The target is a DNA binding methylated-DNA--cysteine S-methyltransferase from Basidiomycota, possibly a single domain of it.

Target sequence: MAAQPFDAAQFHAHVYQIVRLIPSGHVTSYGHIARLAGSPSHSRMVGSALKYLQDDSVPWQRVIGASGAISERGDGGQGARRQADRLREEGVEVTEPQGAGVGVGGQFKVSLSTYGWFPESVQLEDE

Starting antibody Fv, numbered sequentially along its heavy (HC) and light (LC) chains: VH: QVQLQQSGPRLVRPSQTLSLTCAISGDSVSSTNFAWSWIRQSPSRGLEWLGRTYYTRRWSNDYAVSVKSRITVNPDTSRNQFTLQLNSVTPEDTALYYCARSDISGFKPGFDYWGQGTLVTVSS VL: QSALTQPASVSGSPGQSITISCTGTSSDDVDIDLITWYQQHPDKAPKVLLYYVAKRYSGVSSRFSGSKSGNTASLTISGLQAEDQADYHCSSTTDYFLRVFGGGTKLTVL

Folding the sequences together gives this model.
Amino acid sequence: MAAQPFDAAQFHAHVYQIVRLIPSGHVTSYGHIARLAGSPSHSRMVGSALKYLQDDSVPWQRVIGASGAISERGDGGQGARRQADRLREEGVEVTEPQGAGVGVGGQFKVSLSTYGWFPESVQLEDE
Amino acid sequence: QVQLQQSGPRLVRPSQTLSLTCAISGDSVSSTNFAWSWIRQSPSRGLEWLGRTYYTRRWSNDYAVSVKSRITVNPDTSRNQFTLQLNSVTPEDTALYYCARSDISGFKPGFDYWGQGTLVTVSS
Amino acid sequence: QSALTQPASVSGSPGQSITISCTGTSSDDVDIDLITWYQQHPDKAPKVLLYYVAKRYSGVSSRFSGSKSGNTASLTISGLQAEDQADYHCSSTTDYFLRVFGGGTKLTVL
Repeated sequence: MAAQPFDAAQFHAHVYQIVRLIPSGHVTSYGHIARLAGSPSHSRMVGSALKYLQDDSVPWQRVIGASGAISERGDGGQGARRQADRLREEGVEVTEPQGAGVGVGGQFKVSLSTYGWFPESVQLEDE
Repeated sequence: QVQLQQSGPRLVRPSQTLSLTCAISGDSVSSTNFAWSWIRQSPSRGLEWLGRTYYTRRWSNDYAVSVKSRITVNPDTSRNQFTLQLNSVTPEDTALYYCARSDISGFKPGFDYWGQGTLVTVSS
Repeated sequence: QSALTQPASVSGSPGQSITISCTGTSSDDVDIDLITWYQQHPDKAPKVLLYYVAKRYSGVSSRFSGSKSGNTASLTISGLQAEDQADYHCSSTTDYFLRVFGGGTKLTVL
């Protein structure tokens, strides 16, 4: 493994390539994508790459937290609910937050044991 | 049905190179969904993954940190096999050596086929 | 020094349920959902049982089940039978997809 300067643009391009590989009806985690992109310490940057995404061909809804939780977005739960709805359209069971809604500390959950996709290698192209 | 057949010497002297071969039938060493690993087992350390080779768009290797400076795992597509070479062995390399296949595509992870095992003793 | 810790031994009587734990470190965001489980009888190669914590390989009895809680995966064997006496190993990956095994658990059926 060679020591290389971190290339943020290449990392983002690899993230988008990996997310497109996630099969419909499956999910993976931010951390696993970072590992596949060769930068396991940059899992938060996966979130950043997806936050500013403007290409509808990238199935961002298939990326969730390592606990199976759909990430909070600080918008009263609207983004998390939209993500949950898109996953349900793909046949993924999404568990509602316990008790009150997302904005009061509950989170939508997906079973990673049932719906997870965690390959150990993918084919990536440099841009 | 996939089968892994091991071959190689059972006795190796200290400082020499341990070389083992794993012949594959029922699958190809260049199959893009699988990796081909060497794993050893000893009473003191249990199962220990040593390294693997696999093909996606090119051949890649991953090696355990503990042996990285001494190990090579090579595919041989013409014979449909892969090999282990472990340099500069010591008696601590005495173990039962296995080859094994694993899914790396995310469909069904795990070592689903194993060779029969080769007990290698490193002794003078 | 293994990233996965298992108890050295467990025991149970025929018909009982037993559970074997496999605990990883949480500090490196290693996803415990990558845990696979293996059964190994004496003088035999390991045989894969479960992947993704709880999914069974084809031909594996439904008496074998898996779960996780926090940073611990568990293998449960219900309706314990004499032929379940074996060593059991968990496995996962570290960062950069290096494979690791737990230390193994010897199950004795009394």

Every structure and binding outcome here comes from computation, and none has been measured.

## Round 1: LC D95W

Q: LC D95, in CDR-L3, rests against target P40. Does binding survive LC D95W intact?

A: No, predicted binding weakens sharply. The variant has no reliable bound arrangement, perhaps because tryptophan is too bulky here. The start remains the working design.

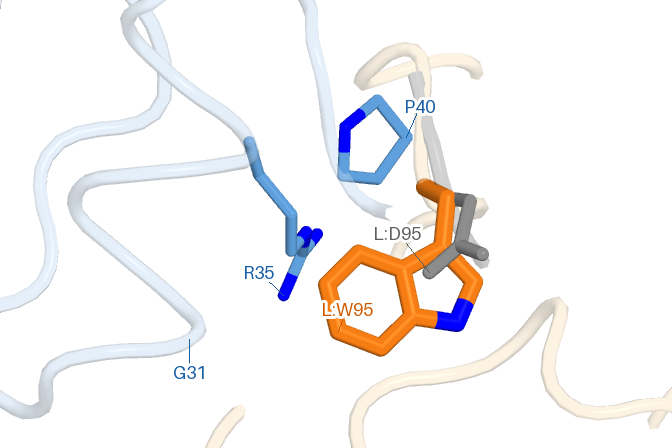
LC D95W near target G31, R35 and P40, with the old side chain gray, the new one orange and target residues blue. In every panel, a dashed line is a polar contact in that particular model; only those that persist from model to model count as bonds in the text.

## Round 2: HC R52F

Q: HC R52, in CDR-H2, forms a salt bridge with target E120. Keep or toss HC R52F?

A: Toss; modelled binding is far worse, and the antibody's placement becomes uncertain. Phenylalanine cannot pair with glutamate's negative charge, which probably explains the loss.

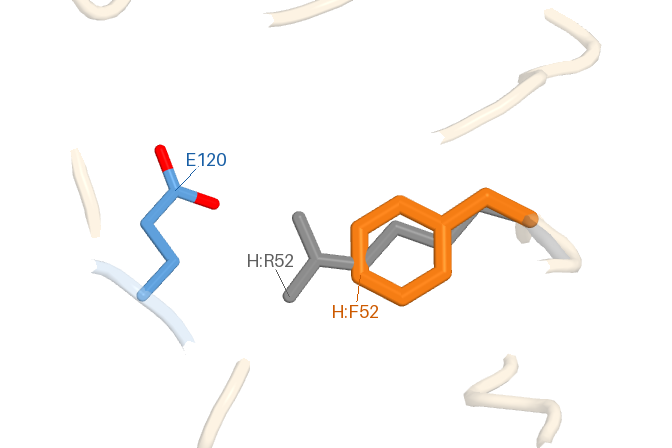
HC R52F beside target E120, with the variant laid onto the earlier design's pose.

## Round 3: HC S105T

Q: HC S105, in CDR-H3, hydrogen-bonds through its backbone to target W117. Which binds more tightly, HC S105T or the working design?

A: The working design, by a wide predicted margin. The variant cannot be placed with confidence. Threonine keeps the hydroxyl, so its extra methyl may crowd the site or distort the loop.

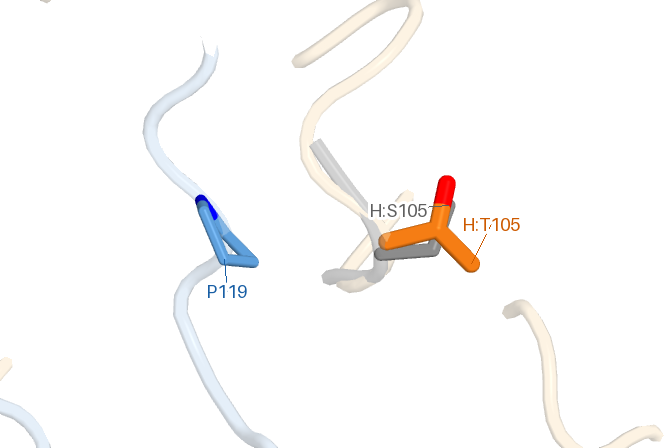
HC S105T beside target P119.

## Round 4: LC F97L

Q: LC F97, in CDR-L3, lies against target H32, R35, L36 and E120. Would switching to LC F97L improve our hit?

A: Yes, predicted binding improves, and this becomes the working design. Leucine gives up target H32 but keeps the other partners. Elsewhere, HC Y54 gains a hydrogen bond to target S121. At target Q123, HC R58 makes contact, and HC T56 trades its backbone bond and packing for a side-chain hydrogen bond. A somewhat smaller hydrophobic residue may let both chains settle better.

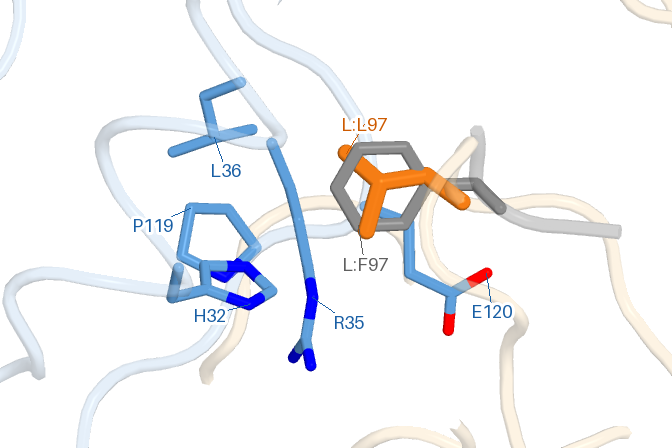
LC F97L among target H32, R35, L36, P119 and E120.

## Round 5: HC F107R

Q: HC F107, in CDR-H3, has no consistent contact with the target. Does binding hold up under HC F107R?

A: No, computed binding falls steeply, with no dependable pose. Target contacts don't explain this; the ring may support the antibody's own structure.

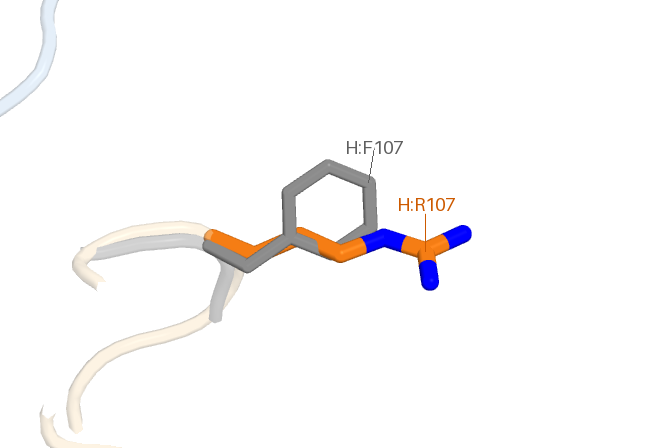
HC F107R, with no target residue close enough to draw.

## Round 6: HC S60K

Q: HC S60, in CDR-H2, only grazes target Q123. Is HC S60K one to keep or toss?

A: Keep; predicted binding improves, and the mutation joins the working design. Lysine forms a salt bridge with target E127, and its reach and positive charge probably suit this acidic tail. Among the accompanying shifts, HC R57 gains a backbone hydrogen bond to target Q123 and loses its salt bridge with target E125.

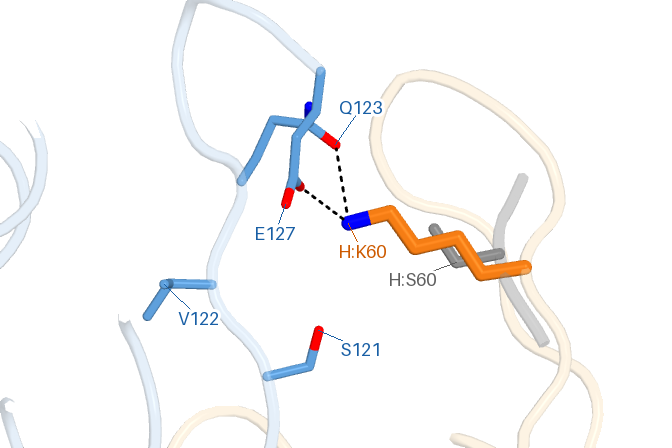
HC S60K alongside target S121, V122, Q123 and E127.

## Round 7: HC K60L

Q: HC K60 now pairs with target E127. Between HC K60L and the working design, which holds the target more tightly?

A: The working design is predicted to bind far better. Leucine merely brushes target S121. The salt bridge from HC R57 to target E125 returns, but apparently cannot make up for losing the lysine's charge.

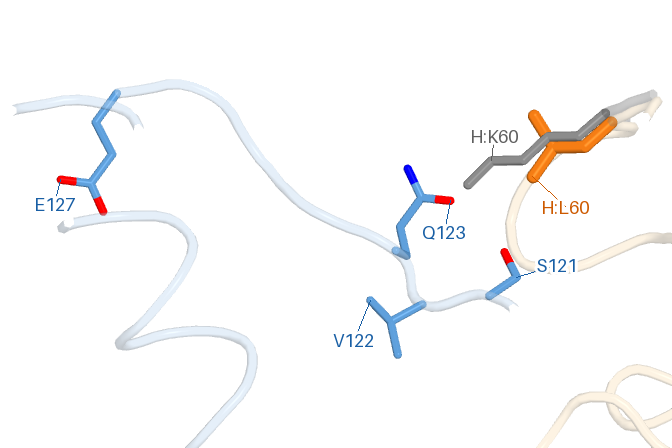
HC K60L alongside target S121, V122, Q123 and E127.

## Round 8: HC I104A

Q: HC I104, in CDR-H3, sits against target E120, and their backbones share a hydrogen bond. Would HC I104A be an upgrade?

A: No, it is a large predicted setback, with no convincing bound arrangement. Alanine has the same backbone groups, but may be too small to hold the loop in position.

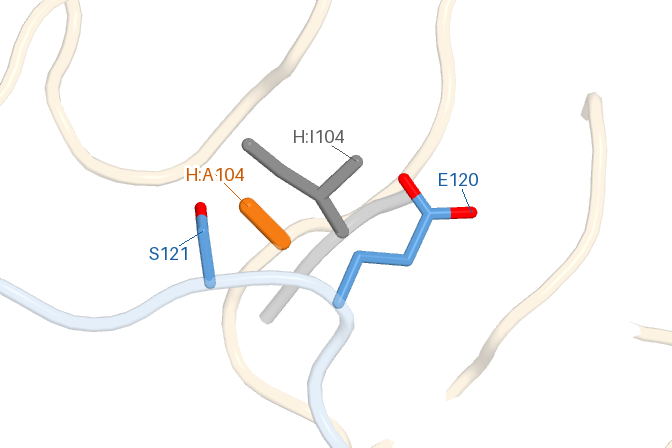
HC I104A near target E120 and S121.

## Round 9: HC I104W

Q: HC I104W replaces the same isoleucine beside target E120 with a large aromatic residue. Does binding come through intact?

A: No, modelled binding is much weaker, and the pose is again uncertain. With both alanine and tryptophan faring badly, the site seems to need an intermediate size.

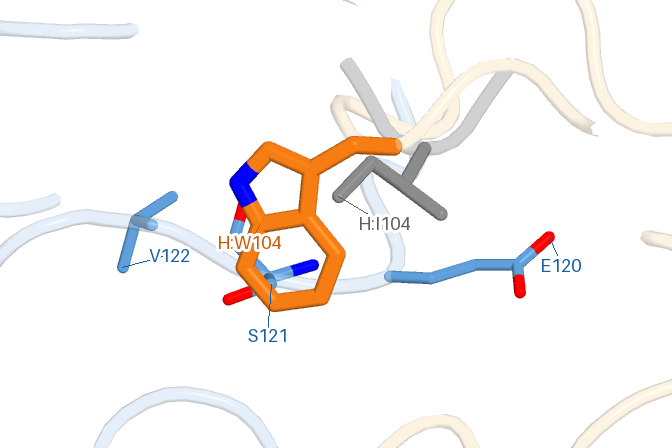
HC I104W near target E120, S121 and V122, with the variant laid onto the earlier design's pose.

## Round 10: LC Y96L

Q: LC Y96, in CDR-L3, leans on target P40. LC Y96L: keep or toss?

A: Either; predicted binding is about the same, so tyrosine stays. Leucine hardly reaches target P40, and a salt bridge between LC D95 and target R35 disappears. Neither contact appears essential.

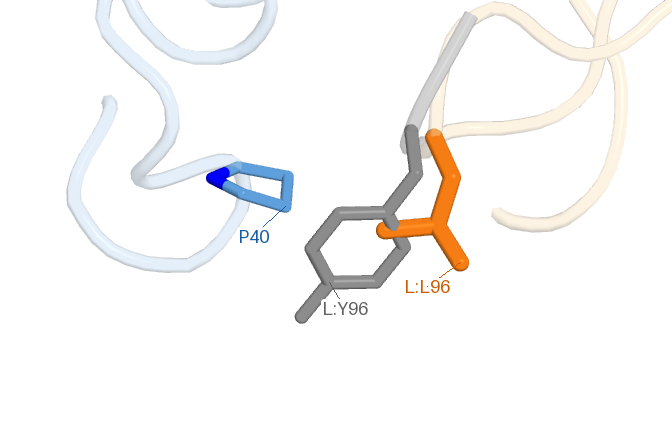
LC Y96L beside target P40.

## Round 11: HC S105I

Q: The backbone of HC S105 bonds to target W117. Compare HC S105I with the working design: which binds more tightly?

A: The working design, and the computed gap is large. No trustworthy pose emerges for the variant. Isoleucine, like threonine, branches next to the backbone, suggesting that this position has little tolerance for branching or bulk.

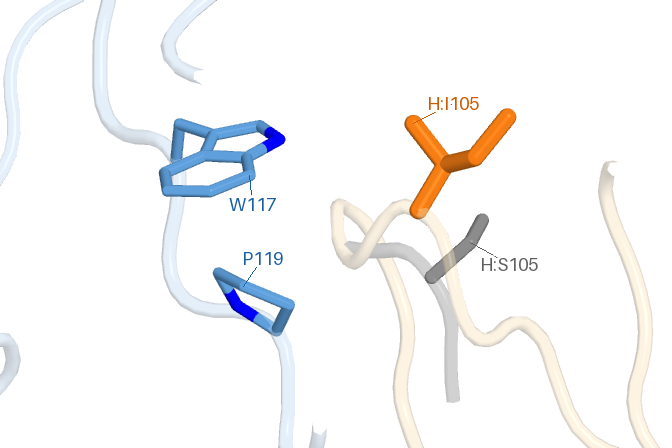
HC S105I near target W117 and P119.

## Round 12: LC D33N

Q: LC D33, in CDR-L1, touches target L112 and F118. Would adopting LC D33N improve our hit?

A: Yes, it improves predicted binding and is carried forward. Asparagine leaves target L112, stays against target F118 and hydrogen-bonds to the backbone of target A66. LC Y52 and LC K55 also gain contacts with target S113. A neutral amide probably suits these hydrophobic neighbours better than a charge, and it can donate a hydrogen bond.

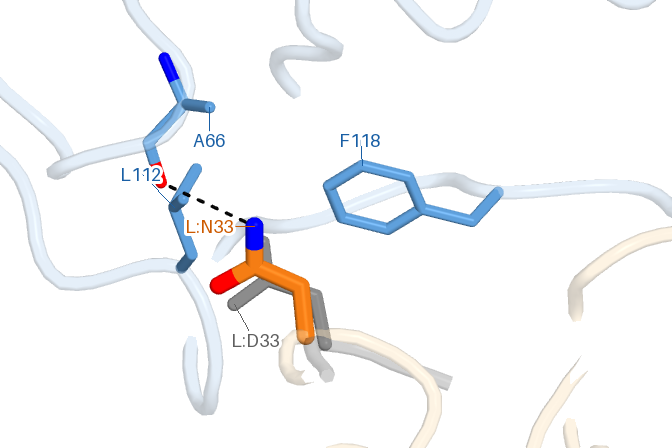
LC D33N among target A66, L112 and F118.

## Round 13: LC L97T

Q: LC L97 nestles against target R35, L36 and E120. Does binding withstand LC L97T?

A: No, it is expected to weaken greatly. Threonine makes no lasting target contact, and LC T93 loses touch with target E120. The new side chain is probably too short and polar for a patch that leucine and phenylalanine both reach.

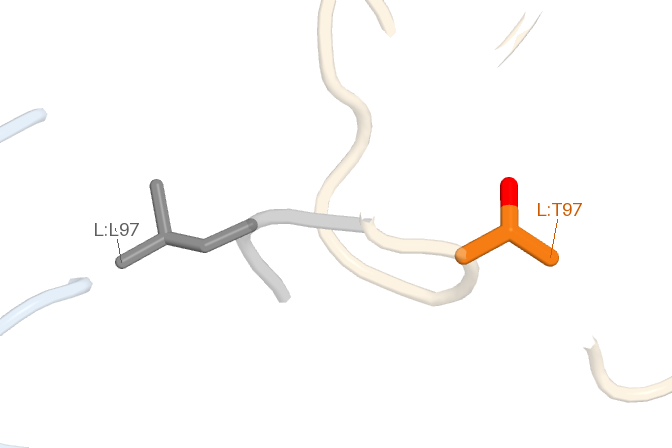
LC L97T, with the old binder laid onto the new pose and no target residue close enough to draw.

## Round 14: HC R52N

Q: HC R52 still pairs with target E120. Do we keep or toss HC R52N?

A: Toss; predicted binding is far worse. Asparagine finds no stable target partner, the pose shifts, and HC R57 and HC K60 lose bonds to the target's tail. Neither an aromatic nor a neutral polar replacement serves, so arginine's charge and length probably anchor this region.

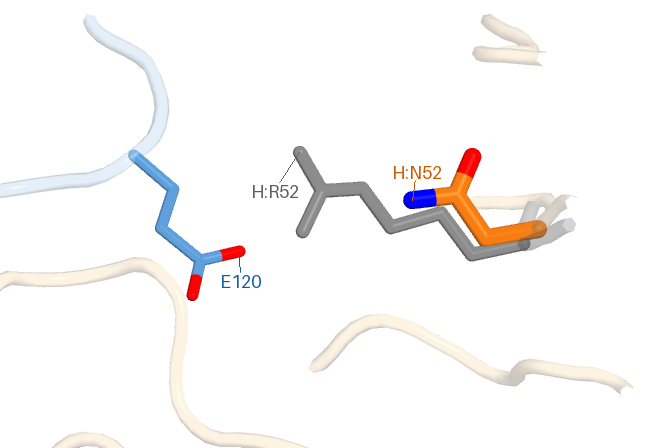
HC R52N with target E120.

## Round 15: LC D95Q

Q: LC D95 currently touches target P40 and forms a salt bridge with target R35. Which binds more tightly, LC D95Q or the working design?

A: Neither; the predictions look equivalent, and aspartate stays. Glutamine still touches target P40. Target R35 loses its salt bridges to this position and LC D31, but gains a hydrogen bond with the backbone of LC D29. The charge looks dispensable, which points to bulk as tryptophan's problem in round 1.

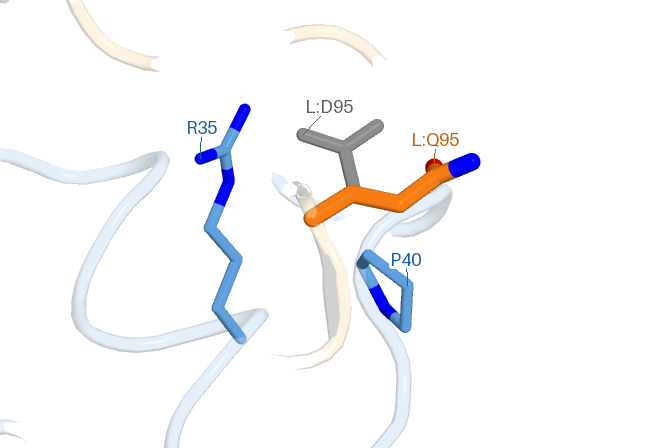
LC D95Q near target R35 and P40.

## Round 16: HC I104L

Q: HC I104 meets target E120 through packing and a backbone hydrogen bond. Would swapping in HC I104L improve things?

A: No, it is a lateral move in predicted binding, so isoleucine remains. Leucine keeps the backbone bond but loses the packing. A medium hydrophobic side chain may matter mainly for positioning the backbone.

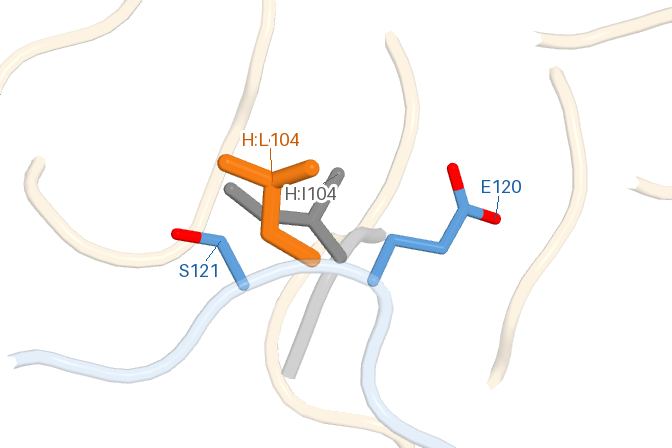
HC I104L near target E120 and S121.

## Round 17: HC T56S

Q: HC T56, in CDR-H2, hydrogen-bonds to target Q123. Does binding survive HC T56S?

A: Yes, modelled binding is about unchanged, and the working design keeps threonine. Serine makes the same bond, suggesting the methyl adds little. Nearby, HC Y54 gains a hydrogen bond to target S121, while HC R57 loses its backbone bond to target Q123.

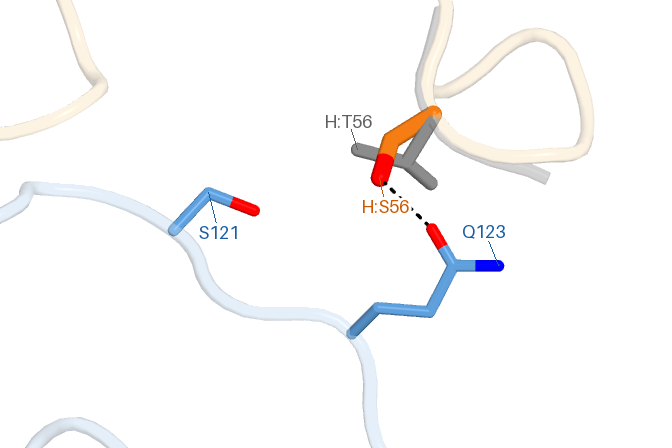
HC T56S near target S121 and Q123.

## What this target wants

The best design combines HC S60K with LC D33N/F97L. It is predicted to bind far better than the start, and its interface is modelled with confidence.

Final sequence: VH: QVQLQQSGPRLVRPSQTLSLTCAISGDSVSSTNFAWSWIRQSPSRGLEWLGRTYYTRRWKNDYAVSVKSRITVNPDTSRNQFTLQLNSVTPEDTALYYCARSDISGFKPGFDYWGQGTLVTVSS VL: QSALTQPASVSGSPGQSITISCTGTSSDDVDINLITWYQQHPDKAPKVLLYYVAKRYSGVSSRFSGSKSGNTASLTISGLQAEDQADYHCSSTTDYLLRVFGGGTKLTVL

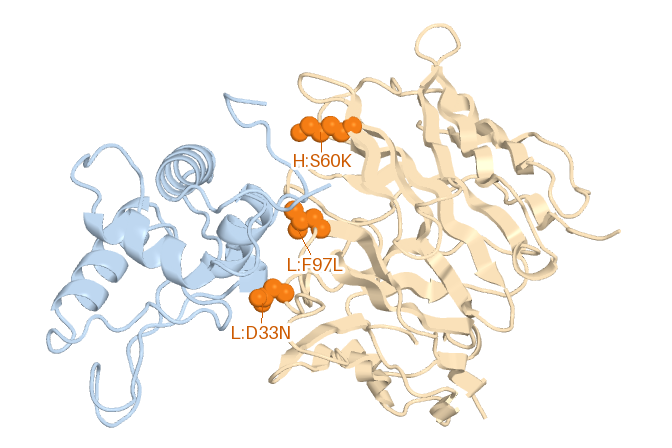
The whole final complex, with the target pale blue, the binder pale orange and side chains that differ from the start as orange spheres.

The predictions favor positive charge along the target's acidic tail: HC R52 and LC R99 (never varied) at target E120, and HC K60 at target E127. At target Q123, either threonine or serine serves at HC 56. CDR-H3 binds through its backbone and does best with serine at HC 105, isoleucine or leucine at HC 104, and HC F107 retained.

On the light chain, they favor leucine at LC 97 against target R35 and L36, and neutral asparagine at LC 33 by target A66 and F118. LC 95 tolerates glutamine, and LC 96 tolerates leucine.

They argue against removing the charge at HC 52 or HC 60, branching at HC 105, very small or very large residues at HC 104, arginine at HC 107, tryptophan at LC 95 and a short polar residue at LC 97.